# Mutating a minibinder against ribosomal protein bS6

The target is small ribosomal subunit protein bS6 from Cyanophyceae.

Target sequence: MTVALKPFYETMYILRPDLGEELTQQAIEKFKTTLGDLGGEEIQVLNRGRRRLAYPIRKFSDGIYIQLNYYGGSNTVTAFERAMRLSEDVMRYLTIAQEPPEPIPGAEPLDIATPE

Starting binder sequence: EEEEEEEGDEEEEREVWGNLSLLIPRFQYALKEAKSRRERRRVRRRYRSYFRRMRAELPEASRAEFDAMLRRVGID

The predicted pose of the binder on its target:
Amino acid sequence: MTVALKPFYETMYILRPDLGEELTQQAIEKFKTTLGDLGGEEIQVLNRGRRRLAYPIRKFSDGIYIQLNYYGGSNTVTAFERAMRLSEDVMRYLTIAQEPPEPIPGAEPLDIATPE
Amino acid sequence: EEEEEEEGDEEEEREVWGNLSLLIPRFQYALKEAKSRRERRRVRRRYRSYFRRMRAELPEASRAEFDAMLRRVGID
């Protein structure tokens, strides 16, 4: 995908399990909106649900696991992670860079076809 | 109360285990989402690199438990 416009990232985060359904949904929507405001594009939200943690975090042994897939720059990631770090609802977050799921349609590679 | 200040003490190892709580399920979903043998092989290679780095950050005494956990979740 050599000419993709922006890198593709996955940010995973864990919400406190004691927020209740309504506040959980509000937090999910808030972070989606925040990511978009910071430059994230084509944002996909995956609610992976309540899961037992491999190790307890802040006295909790489970949490609500959310995954965000998006395009953005490294500045987008840094700013978004700061927003999550400042939130009392987010117990842990981790961002990994991934290959884009699809090539850009119609993009021509730089290799030049020589008819002859 | 801020999580970052707590990381300055005994929490460095706890941080590794916390990140594992995110990375294991992501790996499992990546394997289930893979549609070919080539894609699964790429997923295993990528995530093995992540897990190896995390293992290196653990004290030696904790590495056996780390390895046992990865074996239980199917990390080759």
């Amino acid at each position: 995908m050599t000419v993709a416009l922006k890198p593709f990232y996955e940010t995973m985060y864990i919400l406190r399990p004691d927020l209740g359904e309504e506040l959980t949904q509000q937090a999910i929507e808030k972070f989606k909106t925040t990511l978009g405001d910071l430059g994230g594009e084509e944002i996909q939200v995956l609610n992976r649900g309540r899961r037992r943690l491999a190790y307890p975090i802040r006295k909790f042994s489970d949490g609500i696991y959310i995954q965000l897939n998006y395009y953005g720059g490294s500045n987008t990631v840094t700013a978004f992670e700061r927003a999550m770090r400042l939130s009392e609802d987010v117990m842990r977050y981790l961002t990994i860079a991934q290959e884009p799921p699809e090539p850009i349609p119609g993009a021509e590679p730089l290799d030049i076809a020589t008819p002859e | 109360e801020e999580e970052e200040e707590e990381e300055g003490d005994e929490e460095e190892e706890r941080e590794v285990w916390g990140n594992l709580s995110l990375l294991i399920p992501r790996f499992q979903y990546a394997l289930k989402e893979a549609k070919s043998r080539r894609e699964r092989r790429r997923v295993r290679r990528r995530y093995r690199s992540y897990f190896r780095r995390m293992r290196a950050e653990l004290p030696e005494a904790s590495r056996a438990e780390f390895d046992a956990m990865l074996r239980r979740v199917g990390i080759d």

All structures and binding effects described here are computed predictions, not measurements.

## E3D

Shortening Glu3, in the binder's N-terminal loop, to aspartate is predicted to be neutral. Neither acid makes a lasting contact with the target. Elsewhere, binder Leu23 gains packing against target Leu94, while binder Arg26 and Met69 lose target Gln67 and Ala54, respectively. The starting design remains the baseline.

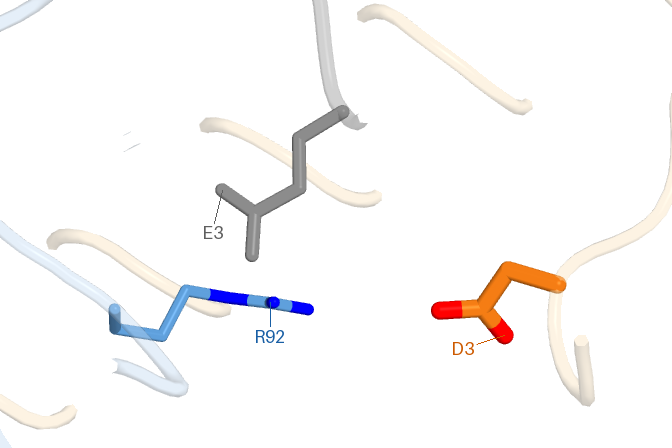
E3D near target Arg92, with the old binder superposed on the new pose, the old side chain gray, the new one orange and the target blue. Each close-up shows one of several predicted models, with close polar atoms joined by dashes; the text goes by what most predictions agree on, which may be fewer bonds.

## E1Q

E1Q removes the side-chain charge from the binder's first residue and is predicted to be neutral. Neither side chain engages the target. The salt bridge from binder Glu15 to target Arg92 disappears, which suggests that it contributes little.

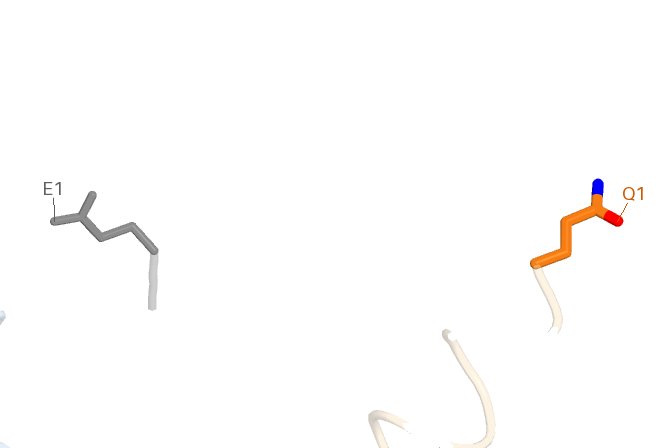
E1Q, with no target residue near enough to draw.

## R14E

Reversing the charge of Arg14, in the binder's first helix, is also predicted to be neutral. An acid might seem a better neighbor for target Arg92, but both side chains only graze it. Binder Glu15 again loses its salt bridge, and a hydrogen bond to target Tyr65 shifts from the backbone of binder Leu22 to that of Ser21.

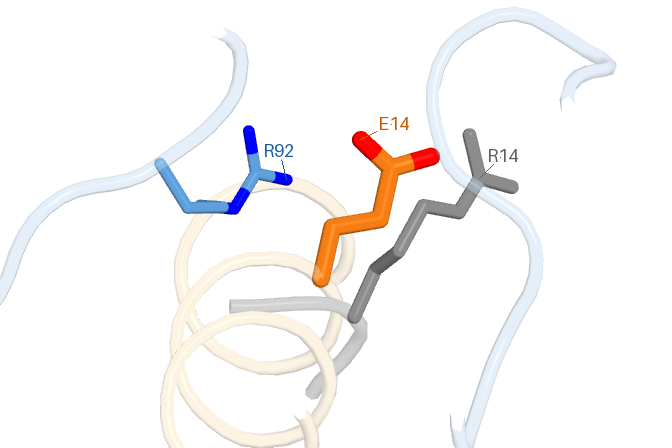
R14E beside target Arg92.

## E4D

The prediction for E4D, at the start of the binder's first helix, is neutral. The acid has no stable target partner at either length, and the same backbone hydrogen bond shift recurs without apparent consequence.

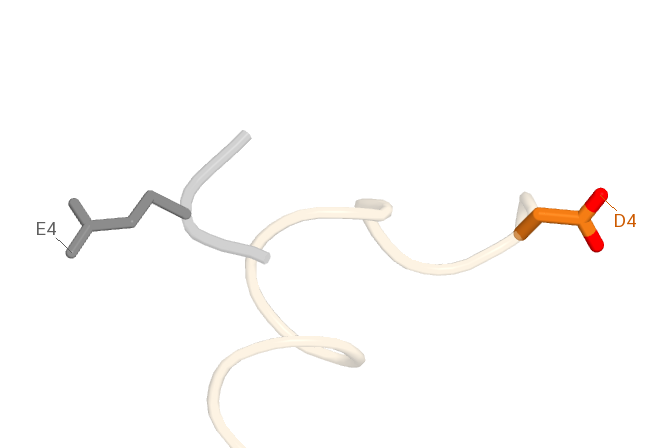
E4D, with no target residue in drawing range.

## E3Y

Placing tyrosine at binder position 3 is predicted to be neutral. An aromatic ring offers plenty of surface to bury, but this one finds no settled place on the target.

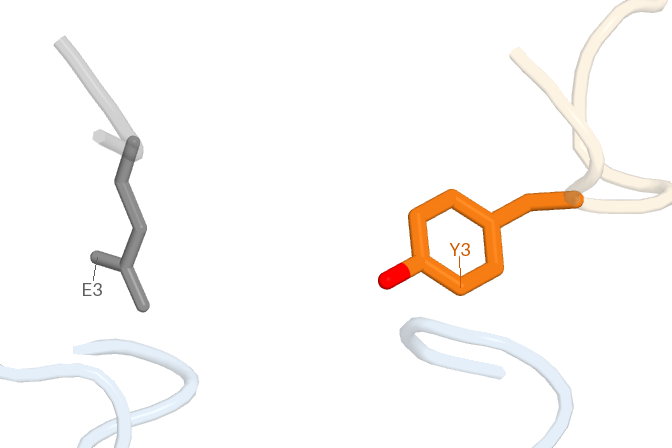
E3Y, with no target residue close enough to show.

## E65M

E65M, in the binder's third helix, is predicted to be deleterious. Glu65 has no persistent target contact, and the mutant cannot be placed reliably on the target, so the contacts do not explain the loss. The baseline keeps Glu65.

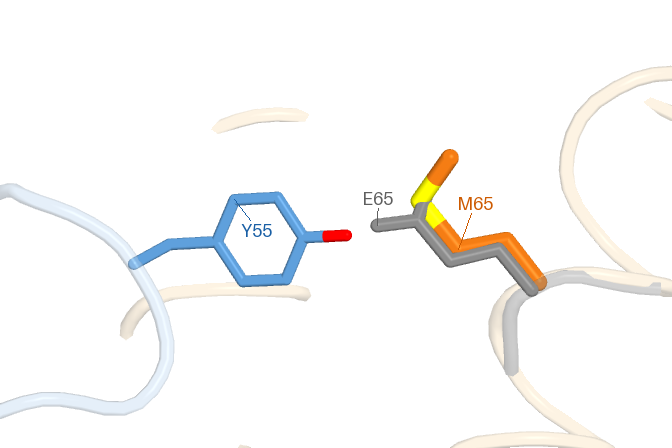
E65M near target Tyr55, with the mutant superposed on the earlier pose.

## E1K+E3Q

Together, E1K and E3Q are predicted to be neutral. They make the binder's acidic N-terminus considerably less negative, yet neither position holds on to the target before or after. Charge here seems to matter little.

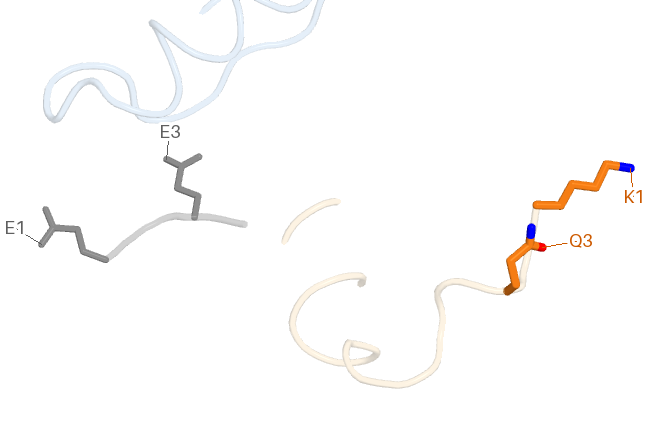
E1K+E3Q, with no target residue near enough to include.

## E1Q+R46K

Pairing E1Q with R46K, in the binder's second helix, gives a neutral prediction. Position 1 stays free of the target. Binder Arg46 hydrogen-bonds to the backbone of target Ala97, whereas the lysine bonds to neighboring Gln98, plausibly an even trade between two long, basic side chains.

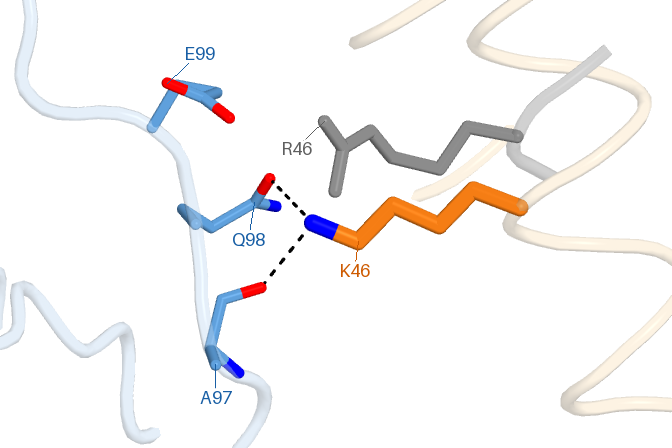
R46K with target Ala97, Gln98 and Glu99.

## E3L

Leucine at binder position 3 is predicted to be neutral. Like the acidic, amide and aromatic residues already seen in this loop position, it forms no lasting contact with the target.

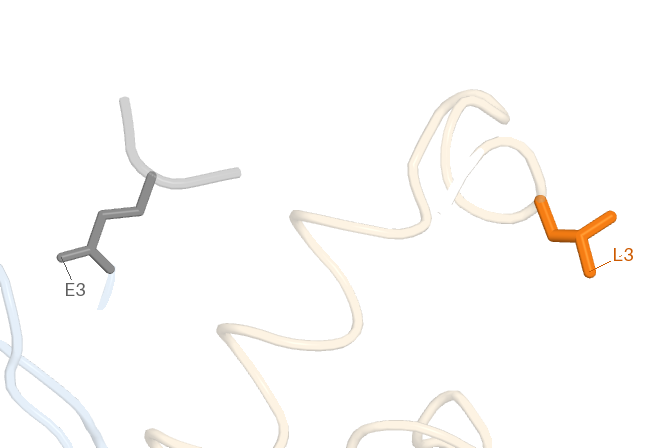
E3L, with no target residue within drawing distance.

## E1R

The charge reversal E1R is predicted to be neutral as well. The binder's first residue remains unengaged, and contacts elsewhere are unchanged. The baseline is still the starting design.

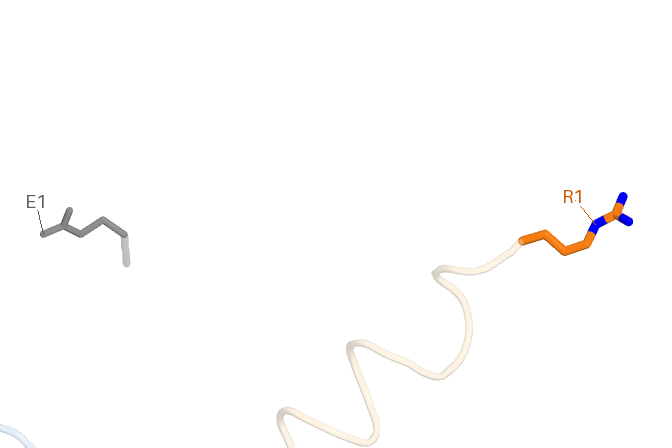
E1R, with no target residue close enough to appear.

## L22D

L22D, in the binder's first helix, is predicted to be strongly deleterious. Leu22 nestles against the target's β-sheet, among Met12, Tyr13, Ile14, Tyr65, Arg92, Tyr93 and Leu94. With aspartate there, no reliable binding pose emerges. The likely cause is lost hydrophobic packing, combined with the cost of stripping water from a carboxylate in a mostly nonpolar site.

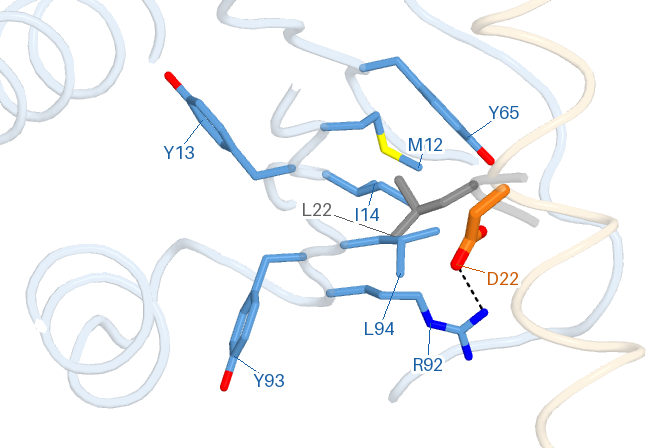
L22D among target Met12, Tyr13, Ile14, Tyr65, Arg92, Tyr93 and Leu94.

## L22E

Glutamate at binder position 22 is likewise predicted to be strongly deleterious, and the placement of this mutant is just as uncertain. Apparently neither the extra methylene nor the nearby target Arg92 makes an acid tolerable. Leu22 stays in the baseline.

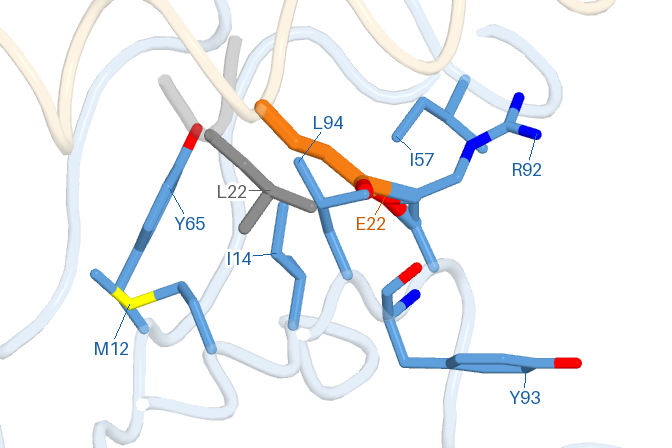
L22E among target Met12, Ile14, Ile57, Tyr65, Arg92, Tyr93 and Leu94.

## R26F

R26F, one turn further along the binder's first helix, is predicted to be beneficial. Arg26 forms a salt bridge with target Glu10 and rests against Met12 and Gln67, but it also lies near the target's positively charged Arg48. Phe26 gives up the bridge and spreads across target Glu10, Thr11, Met12, Gln67, Leu94 and Ile96. Nearby, binder Leu23 gains contact with target Leu94, and binder Pro25 with target Met12.

Broader packing on the sheet and relief of charge repulsion probably outweigh the lost ion pair. This mutant becomes the baseline.

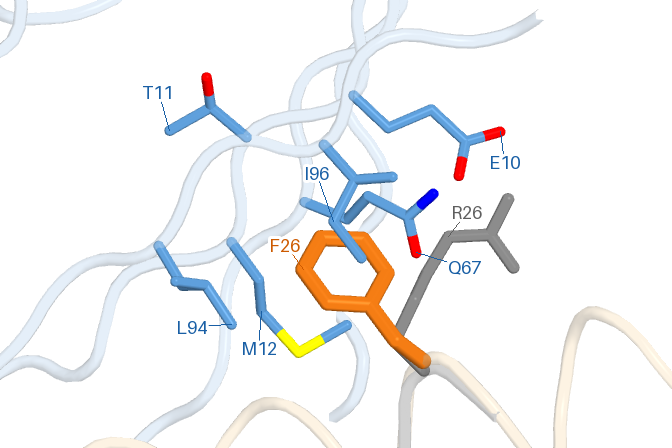
R26F against target Glu10, Thr11, Met12, Gln67, Leu94 and Ile96.

## E65R

On the new baseline, E65R is predicted to be neutral. Unlike glutamate, the arginine reaches from the binder's third helix to lie against target Tyr55, but the added contact brings no evident gain and the mutation is not kept. Since arginine is tolerated, loss of negative charge alone is an unlikely explanation for E65M, although the two baselines differ.

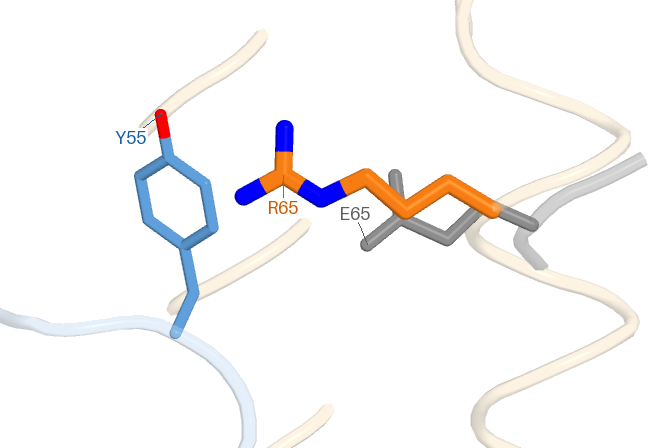
E65R beside target Tyr55.

## P25V

Replacing Pro25, within the binder's first helix, with valine is predicted to be beneficial. In the baseline, proline touches target Met12 and Tyr65. Valine retains both and also meets target Arg48 and Arg51, although binder Tyr50 loses target Ile96 and the backbone of binder Ser21 loses its hydrogen bond to target Tyr65.

The gain may come from fuller packing. Valine also restores the backbone NH that proline lacks, which could steady the helix. P25V joins R26F in the baseline.

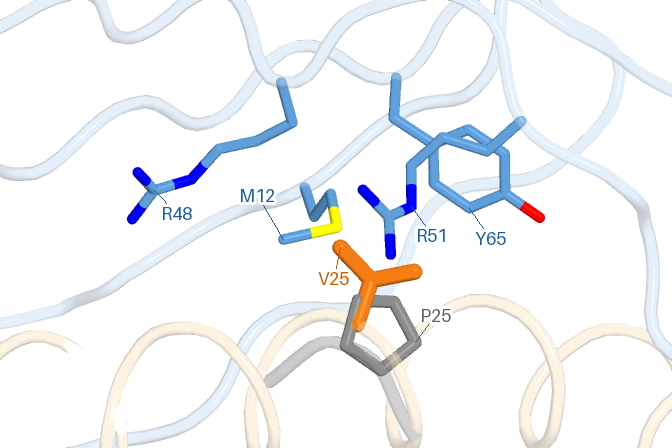
P25V with target Met12, Arg48, Arg51 and Tyr65.

## S21N+L22I

The double mutation S21N+L22I, in the binder's first helix, is predicted to be beneficial. Baseline Ser21 contacts target Leu53 and hydrogen-bonds to the backbone of Ala54 in the same loop. Asn21 keeps these interactions, and it both packs against target Tyr55 and bonds to its backbone. Binder Ile22 stays on target Met12, Ile14, Arg92, Tyr93 and Leu94, but gives up leucine's contacts with Tyr13 and Tyr65. Binder Leu20, Val25 and Phe26 also lose target Ala54, Arg48 and Leu94, respectively.

A better grip on the loop could explain the gain, as could the fit of isoleucine, but neither mutation is tested alone. Both enter the baseline.

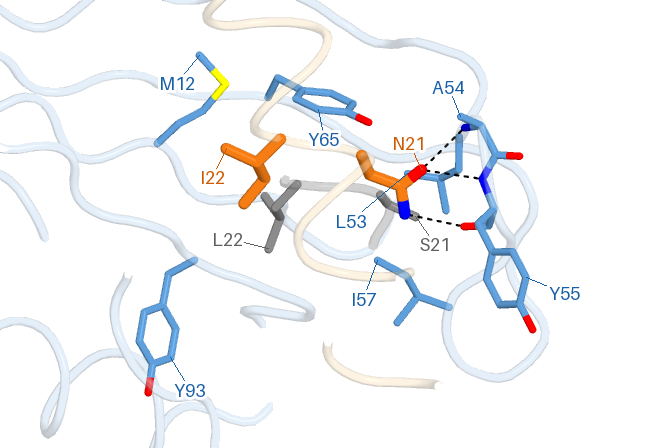
S21N+L22I with target Met12, Leu53, Ala54, Tyr55, Ile57, Tyr65 and Tyr93.

## N19Q+Y29W

Combining N19Q and Y29W, both in the binder's first helix, is predicted to be neutral. Asn19 only brushes target Arg92, Tyr93 and Leu94, whereas the longer glutamine hydrogen-bonds to the Tyr93 backbone. Binder Tyr29 lies against target Arg48 and Arg51 and hydrogen-bonds to the latter, while tryptophan keeps only the Arg48 contact. Binder Glu15 regains its salt bridge to target Arg92. Gains and losses may cancel, or each may be small, and neither mutation is carried forward.

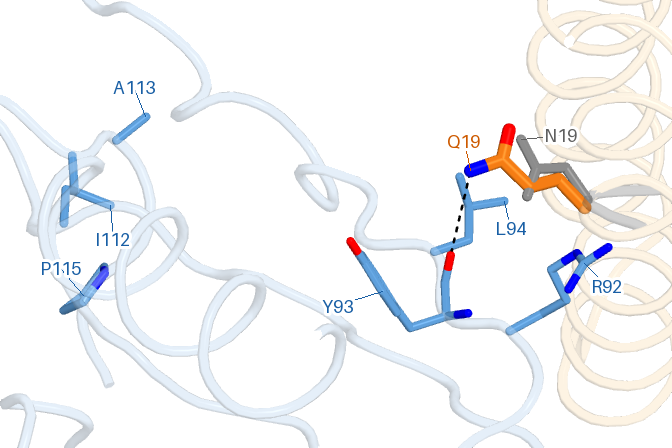
N19Q with target Arg92, Tyr93, Leu94, Ile112, Ala113 and Pro115.

## The final design: S21N+L22I+P25V+R26F

The best design carries S21N+L22I+P25V+R26F. It is predicted to be far better than the starting binder, and its interface is modelled with confidence.

Final binder sequence: EEEEEEEGDEEEEREVWGNLNILIVFFQYALKEAKSRRERRRVRRRYRSYFRRMRAELPEASRAEFDAMLRRVGID

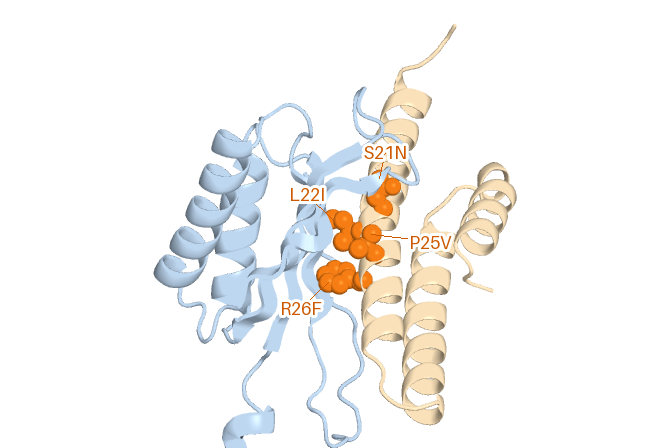
The final complex, with the target pale blue, the binder pale orange and the side chains of S21N+L22I+P25V+R26F as orange spheres.

## What this target wants from a binder

The predictions favor a helix that lays nonpolar side chains on the target's sheet around Met12. That means leucine or isoleucine at binder position 22, valine rather than proline at 25, and phenylalanine rather than arginine at 26, with binder Leu23 alongside on target Leu94.

Around this core, the favored design meets the target's Leu53–Tyr55 loop through hydrogen bonds from binder Asn21, assessed only together with Ile22, and packing from binder Trp17 and Met69. Binder Tyr29 offers a ring to target Arg48 and Arg51 and a hydrogen bond to the latter, while binder Glu33 pairs with that same Arg48. At binder position 46, either arginine or lysine can hydrogen-bond to the target's Ala97–Gln98 segment.

The predictions argue most strongly against an acid at binder position 22, and also disfavor methionine at 65, for reasons that remain unclear. Changes at binder positions 1, 3, 4 and 14, which have little or no hold on the target, offer no predicted advantage.